# Binder design review: a helical minibinder against an ANTAR domain-containing protein

The target is an ANTAR domain-containing protein from Mycobacteriaceae, possibly one domain of a longer chain. Such domains are best known for binding RNA. Every structure here is a model, and every verdict on binding is a prediction computed from the modeled interface, not a measurement.

Target sequence: MWPASWTNGYQNAPAQHLDQARTLHLAEGTLMALLRCRDRAAMDDLVEGARSACLSPYAVAAALVSVIAGDSAPDSQDPAHVLVRQRWGALLGL

Starting binder sequence: SLSPEERRELERKINEKSLEKQWTEAHILQRGKELERDKGTPIEKIPEALIKIRLGKPLDPRDVVDDPEAQKKLKKAMKLKKQIMELMKELAQ

Predicted structure:
């Protein structure tokens, strides 16, 4: 039996992909503002952060967006939120 | 027929390749935005291509976008998906 996370996306792939792509672009825009850089540099930094922590770029993007929106606990132990605070926290005033 | 240790190793490999595929997908999406902005390249087939890759459906990167860098990344994502599907078959025995 495969984990649901690995197979569930096959049934809902179009909707899941659209939501993930939207979130990724929001995070990209957030980093452009924080780093004062072009969109390619922002995406590269997002992916490098995700890679350094062995995380999905979609999970990191969602965490970044939730932190900006004020929707996350400041002491969250979720690995993506930990990464966001570690990598971009100074720029975010955390 | 798989030992618990062998099962854990397959799961680790699947996760590793899944993450690399997702990192590649993010770069494909960004390259598409650059192509549209900088060259006016038609990119409307990229989202459907990524869905096809996630579903394991056949795809020719040359039909998706007229850009060698994007085509190379699409090929990489397809290879990773094939490898993931092969590992998942091993896990299912």
């Amino acid at each position: 039996m495969w984990p649901a996370s690995w197979t569930n996306g096959y049934q809902n792939a179009p909707a899941q992909h659209l939501d993930q792509a939207r979130t990724l672009h929001l995070a990209e825009g957030t980093l452009m503002a924080l780093l004062r850089c072009r969109d390619r540099a922002a995406m590269d930094d997002l992916v490098e952060g995700a890679r350094s922590a062995c995380l999905s770029p979609y999970a990191v993007a969602a965490a970044l967006v939730s932190v900006i929106a004020g929707d996350s606990a400041p002491d969250s132990q979720d690995p993506a939120h930990v990464l966001v605070r570690q990598r971009w926290g100074a720029l975010l005033g955390l | 027929s798989l030992s618990p240790e062998e099962r854990r190793e397959l799961e680790r490999k699947i996760n590793e390749k899944s993450l690399e595929k997702q990192w590649t997908e993010a770069h494909i999406l960004q390259r598409g935005k650059e192509l549209e902005r900088d060259k006016g390249t038609p990119i409307e087939k990229i989202p459907e291509a990524l869905i096809k890759i996630r579903l394991g459906k056949p795809l020719d990167p040359r039909d998706v976008v007229d850009d060698p860098e994007a085509q190379k990344k699409l090929k990489k994502a397809m290879k990773l998906k094939k490898q993931i599907m092969e590992l998942m078959k091993e896990l299912a025995q």

The site is chemically mixed. Target aromatics W2, W6 and Y10 lie near one end of the binder's contacts. H17 and A21 offer a histidine and a small nonpolar surface. E28, D39 and R40 place opposite charges close together, and the stretch from C54 to Y58 combines greasy and polar groups. A binder has to bury nonpolar surface without leaving charges poorly matched.

The starting design is a 93-residue minibinder. Its helix 1 carries most of the interface, helix 2 covers the region around target H17, and helix 3 adds a few outer contacts.

## 1. E69→Q with K81→R

Both mutations sit on binder helix 3. In the parent sequence, E69 forms a salt bridge with target R40, while K81 hydrogen-bonds to and packs against target Y10.

E69→Q, K81→R vs. the parent sequence: predicted to be much weaker. The parent stays.

The model finds no reliable placement for this candidate, so there are no new contacts to read. Glutamine is neutral and cannot keep the salt bridge to R40, a plausible cost, but K81→R changes at the same time and the pair cannot be separated.

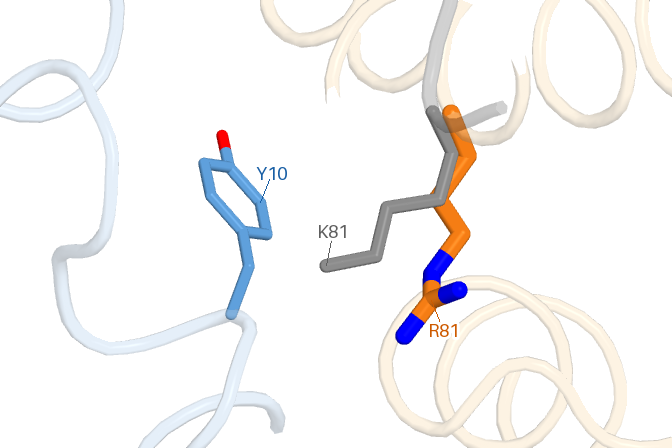
K81→R beside target Y10, with the old side chain gray, the new one orange and the target residue blue. These views use one predicted model apiece and draw its polar contacts as dashes; some don't hold up in repeat predictions, and the text doesn't count them.

## 2. E11→S with K33→Q

Both positions are on binder helix 1. E11 packs against target W6. K33 packs against target H25 and makes a salt bridge with target E28.

The E11→S, K33→Q variant's predicted affinity probably rises above that of the parent sequence. Both mutations are carried forward.

S11 has no lasting target contact, and Q33 only grazes H25. Elsewhere, binder L55 loses its packing on Y10 and M88 loses its packing on W2. The contacts therefore do not explain the predicted gain, and neither mutation can claim it alone.

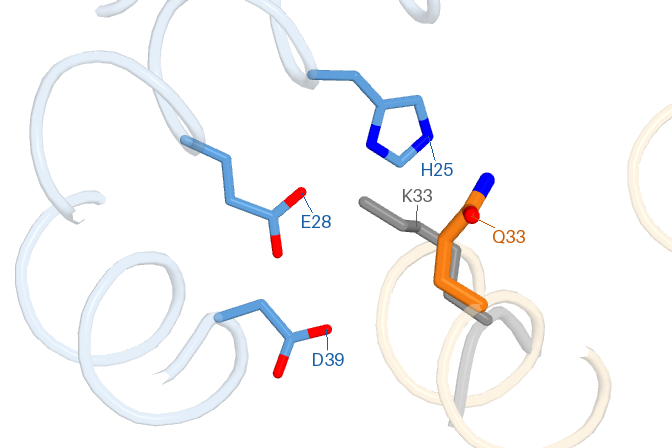
K33→Q near target H25, E28 and D39.

## 3. Q22→D with E25→Y

These helix 1 residues face the target's C54–Y58 stretch. Q22 hydrogen-bonds to S56 and packs on P57 and Y58, while E25 hydrogen-bonds to Y58.

Predicted affinity after Q22→D, E25→Y stands far below that of the parent sequence, which is retained.

No trustworthy docked arrangement emerges. One mutation adds a negative charge and the other replaces a charged side chain with a bulky aromatic one. Either could disturb this polar patch, but the pair leaves the cause open.

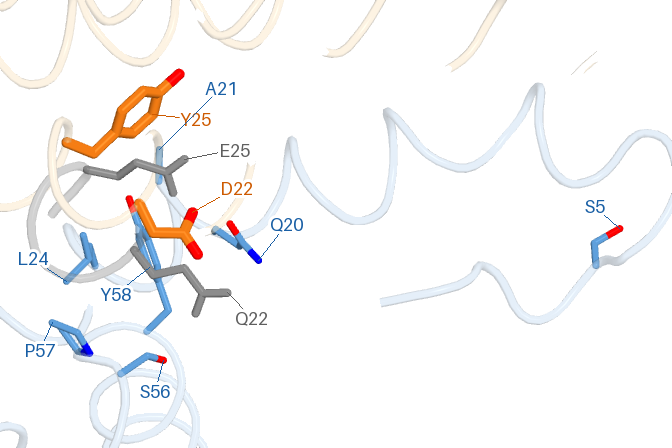
Q22→D and E25→Y with target S5, Q20, A21, L24, S56, P57 and Y58.

## 4. L19→H with L55→D

L19, on helix 1, packs against target C54, L55 and S56. Binder L55, on helix 2, has no steady target contact in the current parent.

L19→H, L55→D vs. the parent sequence: much weaker, by prediction. Neither mutation is kept.

The modeled complex loses any dependable pose. Histidine is more polar than leucine and probably suits the mostly greasy contact at position 19 less well, though the new aspartate may also contribute.

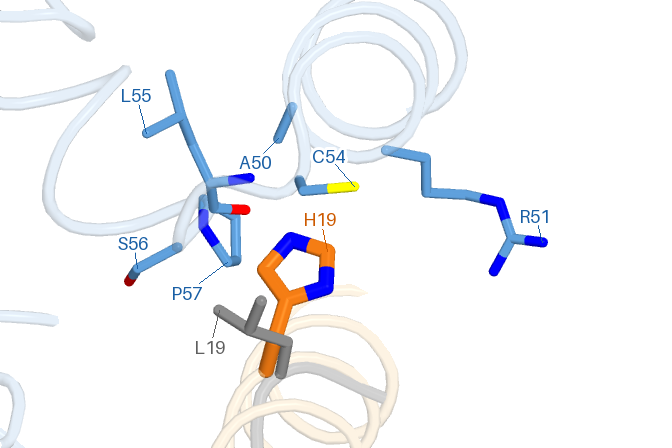
L19→H, laid onto the earlier design's pose, with target A50, R51, C54, L55, S56 and P57.

## 5. S18→N with L19→I

The same L19 contact is tested with a side chain of equal size and similar greasiness. Its helix 1 neighbor S18 has no steady contact with the target.

The S18→N, L19→I variant's predicted affinity probably sinks far below that of the parent sequence, so the parent is unchanged.

Again the model cannot place the binder with confidence. If L19→I is responsible, side-chain shape matters here as well as greasiness. S18→N remains an alternative cause.

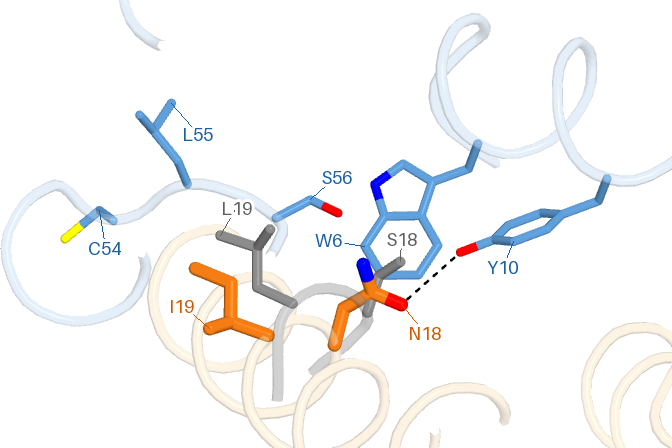
L19→I and S18→N with target W6, Y10, C54, L55 and S56.

## 6. Q30→L with M88→A

Q30, on helix 1, hydrogen-bonds to target D39 and packs on D39, R40 and M43. M88, on helix 3, has no steady target contact at this stage.

Predicted affinity after Q30→L, M88→A stands far below that of the parent sequence. The parent is retained.

L30 still packs on D39, R40 and M43, but the hydrogen bond to D39 is gone. A88 remains without a steady contact. The likely problem is a nonpolar side chain placed among charged groups, although M88→A is not excluded as a contributor.

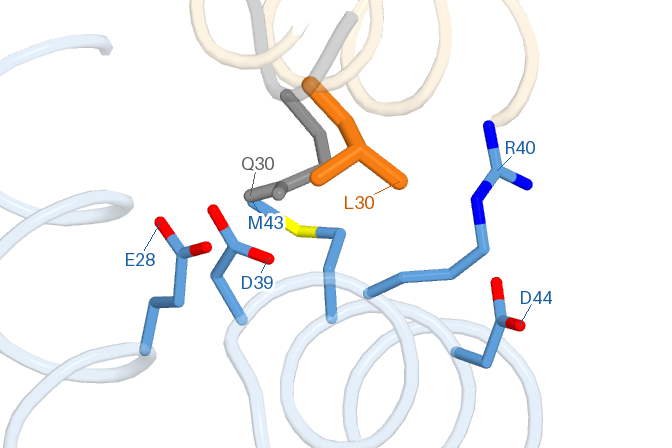
Q30→L near target E28, D39, R40, M43 and D44.

## 7. R12→Q with L19→F

Both mutations are on helix 1. R12 has no steady target contact, whereas L19 still packs on target C54, L55 and S56.

R12→Q, L19→F vs. the parent sequence: predicted to be much weaker. Both are dropped.

No pose can be trusted for this candidate. Phenylalanine is greasy but larger than leucine, so excess bulk is a reasonable suspicion. The loss of R12's charge is a second possibility.

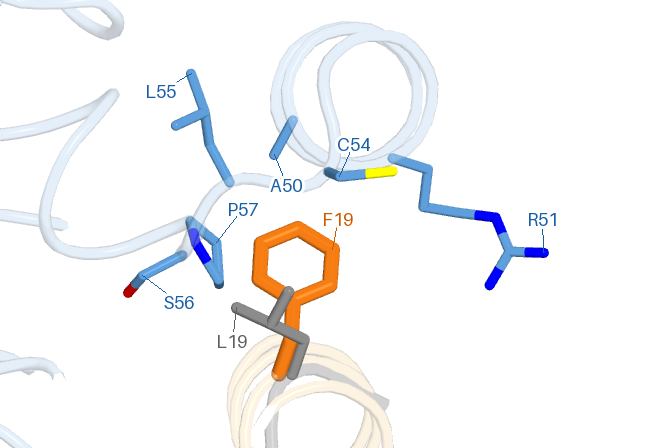
L19→F, laid onto the earlier design's pose, with target A50, R51, C54, L55, S56 and P57.

## 8. I14→R with E69→I

I14, on helix 1, currently has no steady contact with the target. E69, on helix 3, makes the salt bridge with target R40.

The I14→R, E69→I variant's predicted affinity probably falls far below that of the parent sequence, which remains in place.

The model offers no dependable interface. Isoleucine cannot pair with R40's positive charge, which is consistent with the first candidate. Even so, I14→R adds a charge of its own, and the two effects are not isolated.

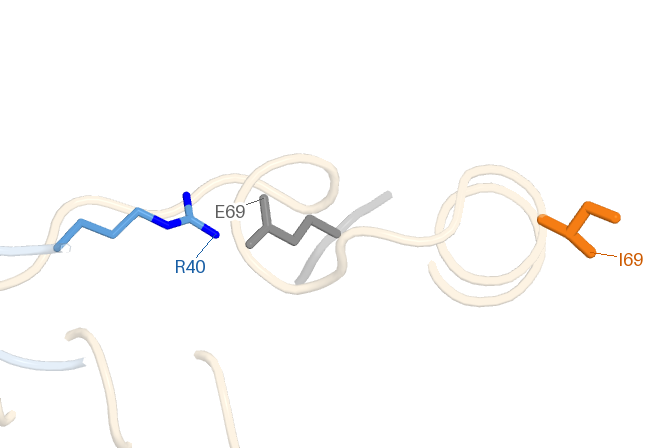
E69→I, laid onto the earlier design's pose, beside target R40.

## 9. E25→D with L91→F

E25, on helix 1, hydrogen-bonds to target Y58. L91, on helix 3, has no steady target contact in this parent.

Predicted affinity after E25→D, L91→F stands far below that of the parent sequence. Neither mutation goes forward.

The binding arrangement is left unresolved. Aspartate keeps the negative charge but is shorter, so it may not reach Y58 as glutamate does. The larger aromatic at position 91 could also be at fault.

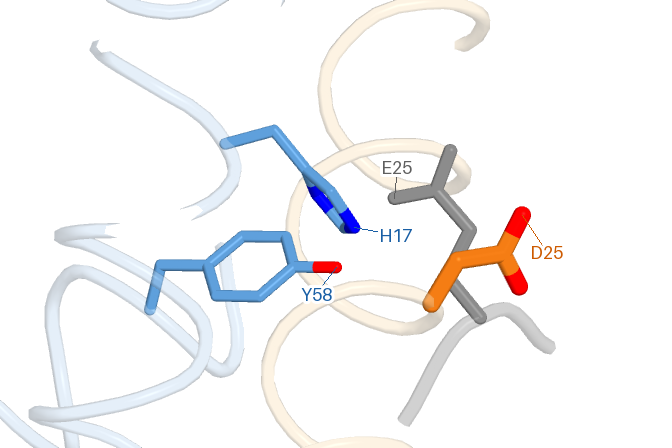
E25→D, laid onto the earlier design's pose, with target H17 and Y58.

## 10. L55→I

This single mutation is on helix 2, where L55 has no steady target contact in the parent sequence.

L55→I vs. the parent sequence: predicted to be stronger. I55 joins the parent.

I55 now packs against target Y10. Isoleucine is as greasy and as large as leucine but differently shaped, and that shape probably suits the aromatic neighbor better. With no second mutation, the predicted gain belongs to this change.

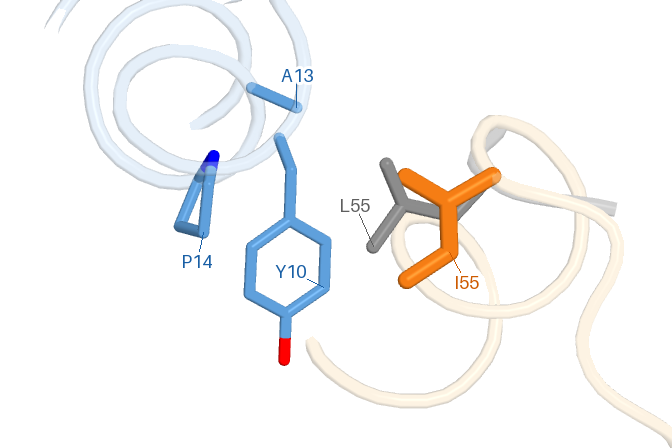
L55→I with target Y10, A13 and P14.

## 11. W23→Y with P47→D

W23, on helix 1, packs on target V47, R51 and P57 and hydrogen-bonds to the backbone of target L55. P47, on helix 2, only brushes target H17.

The W23→Y, P47→D variant's predicted affinity probably rises far above that of the parent sequence. Both mutations are carried forward.

Y23 keeps the earlier contacts and adds packing on A50. D47 hydrogen-bonds to H17 and packs on H17 and L18. Binder R54 gains packing on A13 and a hydrogen bond to Q16 but loses its hydrogen bond to Y58, and A26 loses its packing on P57. The new polar contact with H17 is a plausible benefit, but the pair shares the credit.

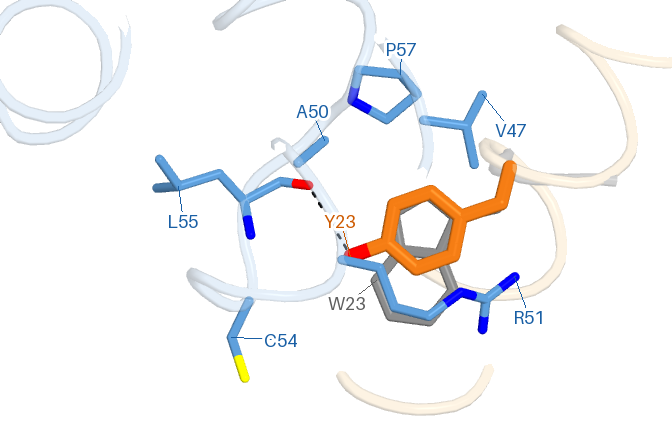
W23→Y with target V47, A50, R51, C54, L55 and P57.

## 12. Q30→K with D47→E

Q30 packs on target D39, R40 and M43. D47, on helix 2, holds the hydrogen bond to H17 and packs on H17 and L18.

Predicted affinity after Q30→K, D47→E stands far below that of the parent sequence, so the parent stays.

K30 gains salt bridges with E28 and D39, yet E47 loses the hydrogen bond and barely meets H17 and L18. A26 loses its packing on L24, and R54 its hydrogen bond to Q16. Glutamate's extra length may fit poorly beside H17. Added salt bridges evidently do not rescue the pair.

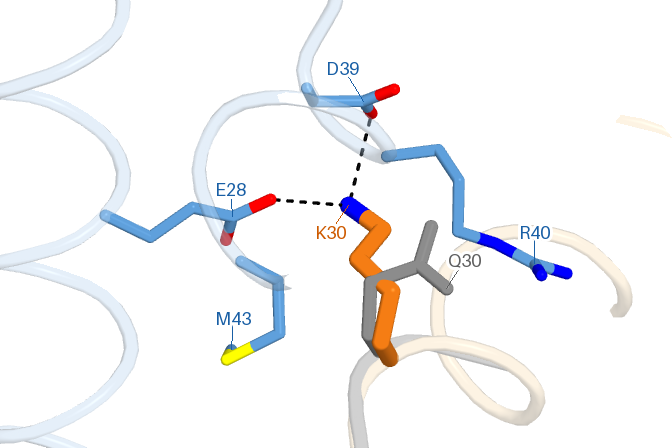
Q30→K with target E28, D39, R40 and M43.

## 13. E25→N with I51→F

E25 hydrogen-bonds to target Y58 from helix 1. I51, on helix 2, packs on target W2, P14 and H17.

E25→N, I51→F vs. the parent sequence: much weaker, by prediction. Both are set aside.

The model does not commit to a binding pose. Asparagine is shorter than glutamate and uncharged, while phenylalanine is bulkier than isoleucine. Either change could be costly, and this candidate cannot say which is.

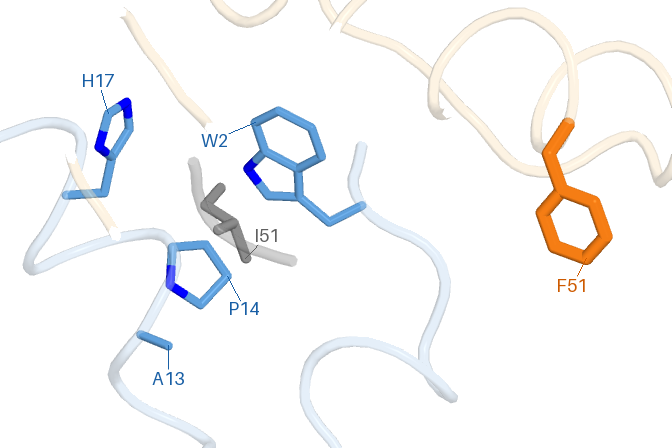
I51→F, laid onto the earlier design's pose, with target W2, A13, P14 and H17.

## 14. R37→E with E48→D

R37, near the end of the helix 1 contacts, makes a salt bridge with target D39. E48, on helix 2, packs on target W2 and W6.

The R37→E, E48→D variant's predicted affinity probably stays level with that of the parent sequence. With no predicted advantage, it does not replace the parent.

E37 now sits near D39 with the same charge, D48 has no steady contact, and Q30 loses its packing on D39. These losses would suggest a weaker interface, so the contacts do not explain the level result.

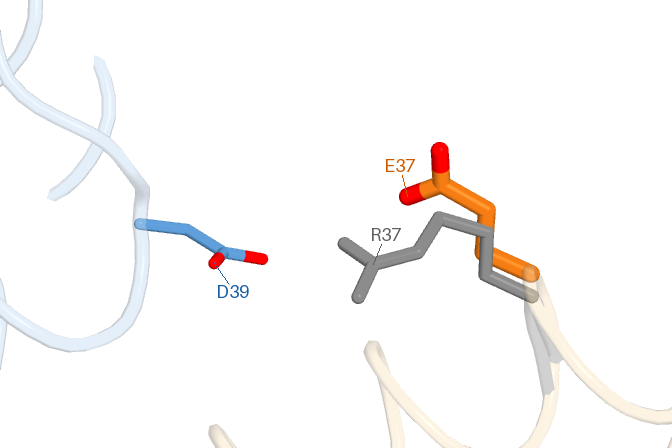
R37→E beside target D39.

## 15. Q30→L with R31→W

These neighbors are on helix 1. Q30 packs on target D39, R40 and M43, and R31 lies close to the like-charged R40.

Predicted affinity after Q30→L, R31→W stands far below that of the parent sequence, which is kept.

L30 packs on R40 and M43 but no longer on D39, and W31 packs on R40. H27 trades packing on D44 for a hydrogen bond to it. A26 loses L24, and E69 loses its salt bridge with R40. Removing the like charge at position 31 does not compensate; the lost salt bridge is one likely cost.

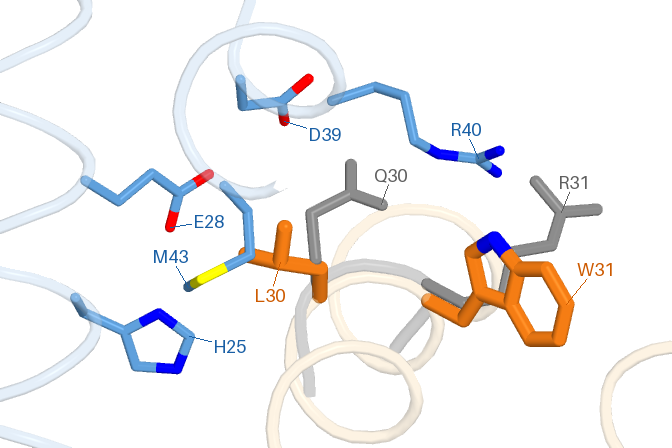
Q30→L and R31→W with target H25, E28, D39, R40 and M43.

## 16. Y23→H with L29→E

Y23 packs on target V47, A50, R51 and P57 and hydrogen-bonds to the backbone of L55. L29, also on helix 1, packs on target A21.

Y23→H, L29→E vs. the parent sequence: predicted to be much weaker. The parent is unchanged.

No credible pose survives. Glutamate puts a charge where a greasy side chain meets alanine, a likely mismatch. Histidine is also smaller and more polar than tyrosine, so position 23 may share the blame.

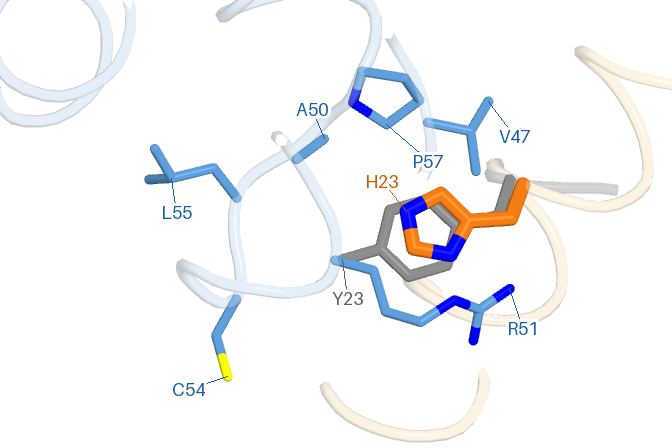
Y23→H, laid onto the earlier design's pose, with target V47, A50, R51, C54, L55 and P57.

## 17. E20→N with R37→E

Both residues are on helix 1 and both form salt bridges, E20 with target R51 and R37 with target D39.

The E20→N, R37→E variant's predicted affinity probably sinks far below that of the parent sequence. Neither mutation is adopted.

The complex has no reliable modeled placement. Because R37→E came out level alongside E48→D, losing E20's charge opposite R51 is the stronger suspect, though the two together could also be the problem.

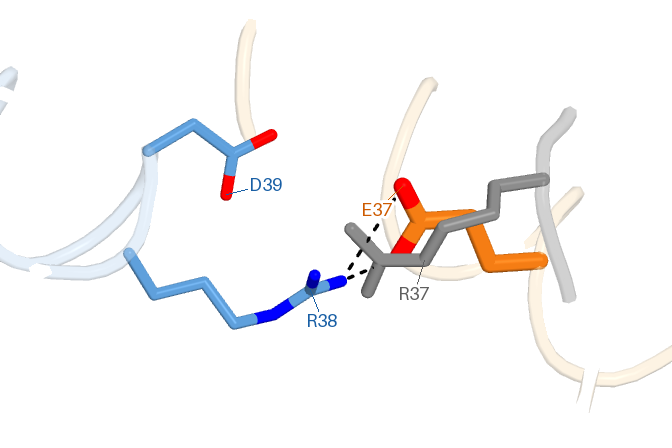
R37→E with target R38 and D39.

## The best design

The best design is the parent sequence established by W23→Y with P47→D. It also carries E11→S, K33→Q and L55→I, and its predicted affinity is far above that of the starting design.

Final binder sequence: SLSPEERRELSRKINEKSLEKQYTEAHILQRGQELERDKGTPIEKIDEALIKIRIGKPLDPRDVVDDPEAQKKLKKAMKLKKQIMELMKELAQ

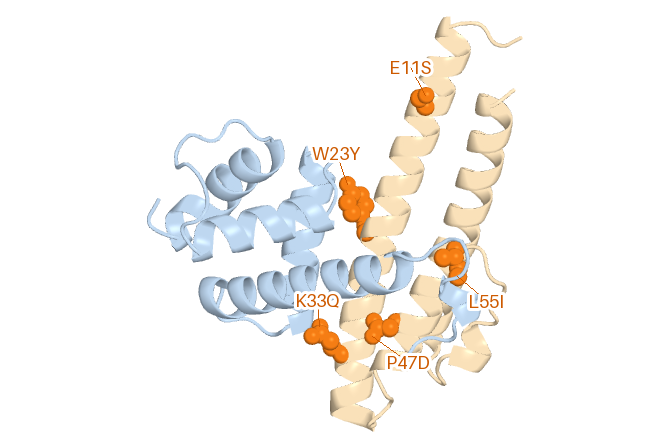
The whole final complex, with the target pale blue, the binder pale orange and the side chains that differ from the start shown as orange spheres.

## What this target wants from a binder

The predictions favor a helix 1 that combines greasy packing with well-placed polar groups. Leucine at position 19 is the safest choice against target C54, L55 and S56: histidine, isoleucine and phenylalanine all appear in much weaker pairs. Tyrosine at 23 serves the neighboring V47–P57 surface, and glutamate at 25 suits Y58 better than any tested pair containing tyrosine, aspartate or asparagine.

Around D39 and R40, the predictions favor an uncharged polar side chain at position 30. Leucine fails there in two different pairs, and lysine fails in one despite gaining salt bridges. Glutamate at 69 opposite R40 and at 20 opposite R51 also looks worth keeping. Position 37 appears more tolerant, at least in one context.

On helix 2, isoleucine at 55 has the clearest support because it was tested alone. Aspartate at 47 looks well matched to H17, while the longer glutamate does not.

The predictions advise against extra bulk at position 19, a charge at position 29 and the loss of acidic partners for target arginines. Most of these lessons come from paired mutations, so single changes at 19, 25, 30 and 47 would test them best.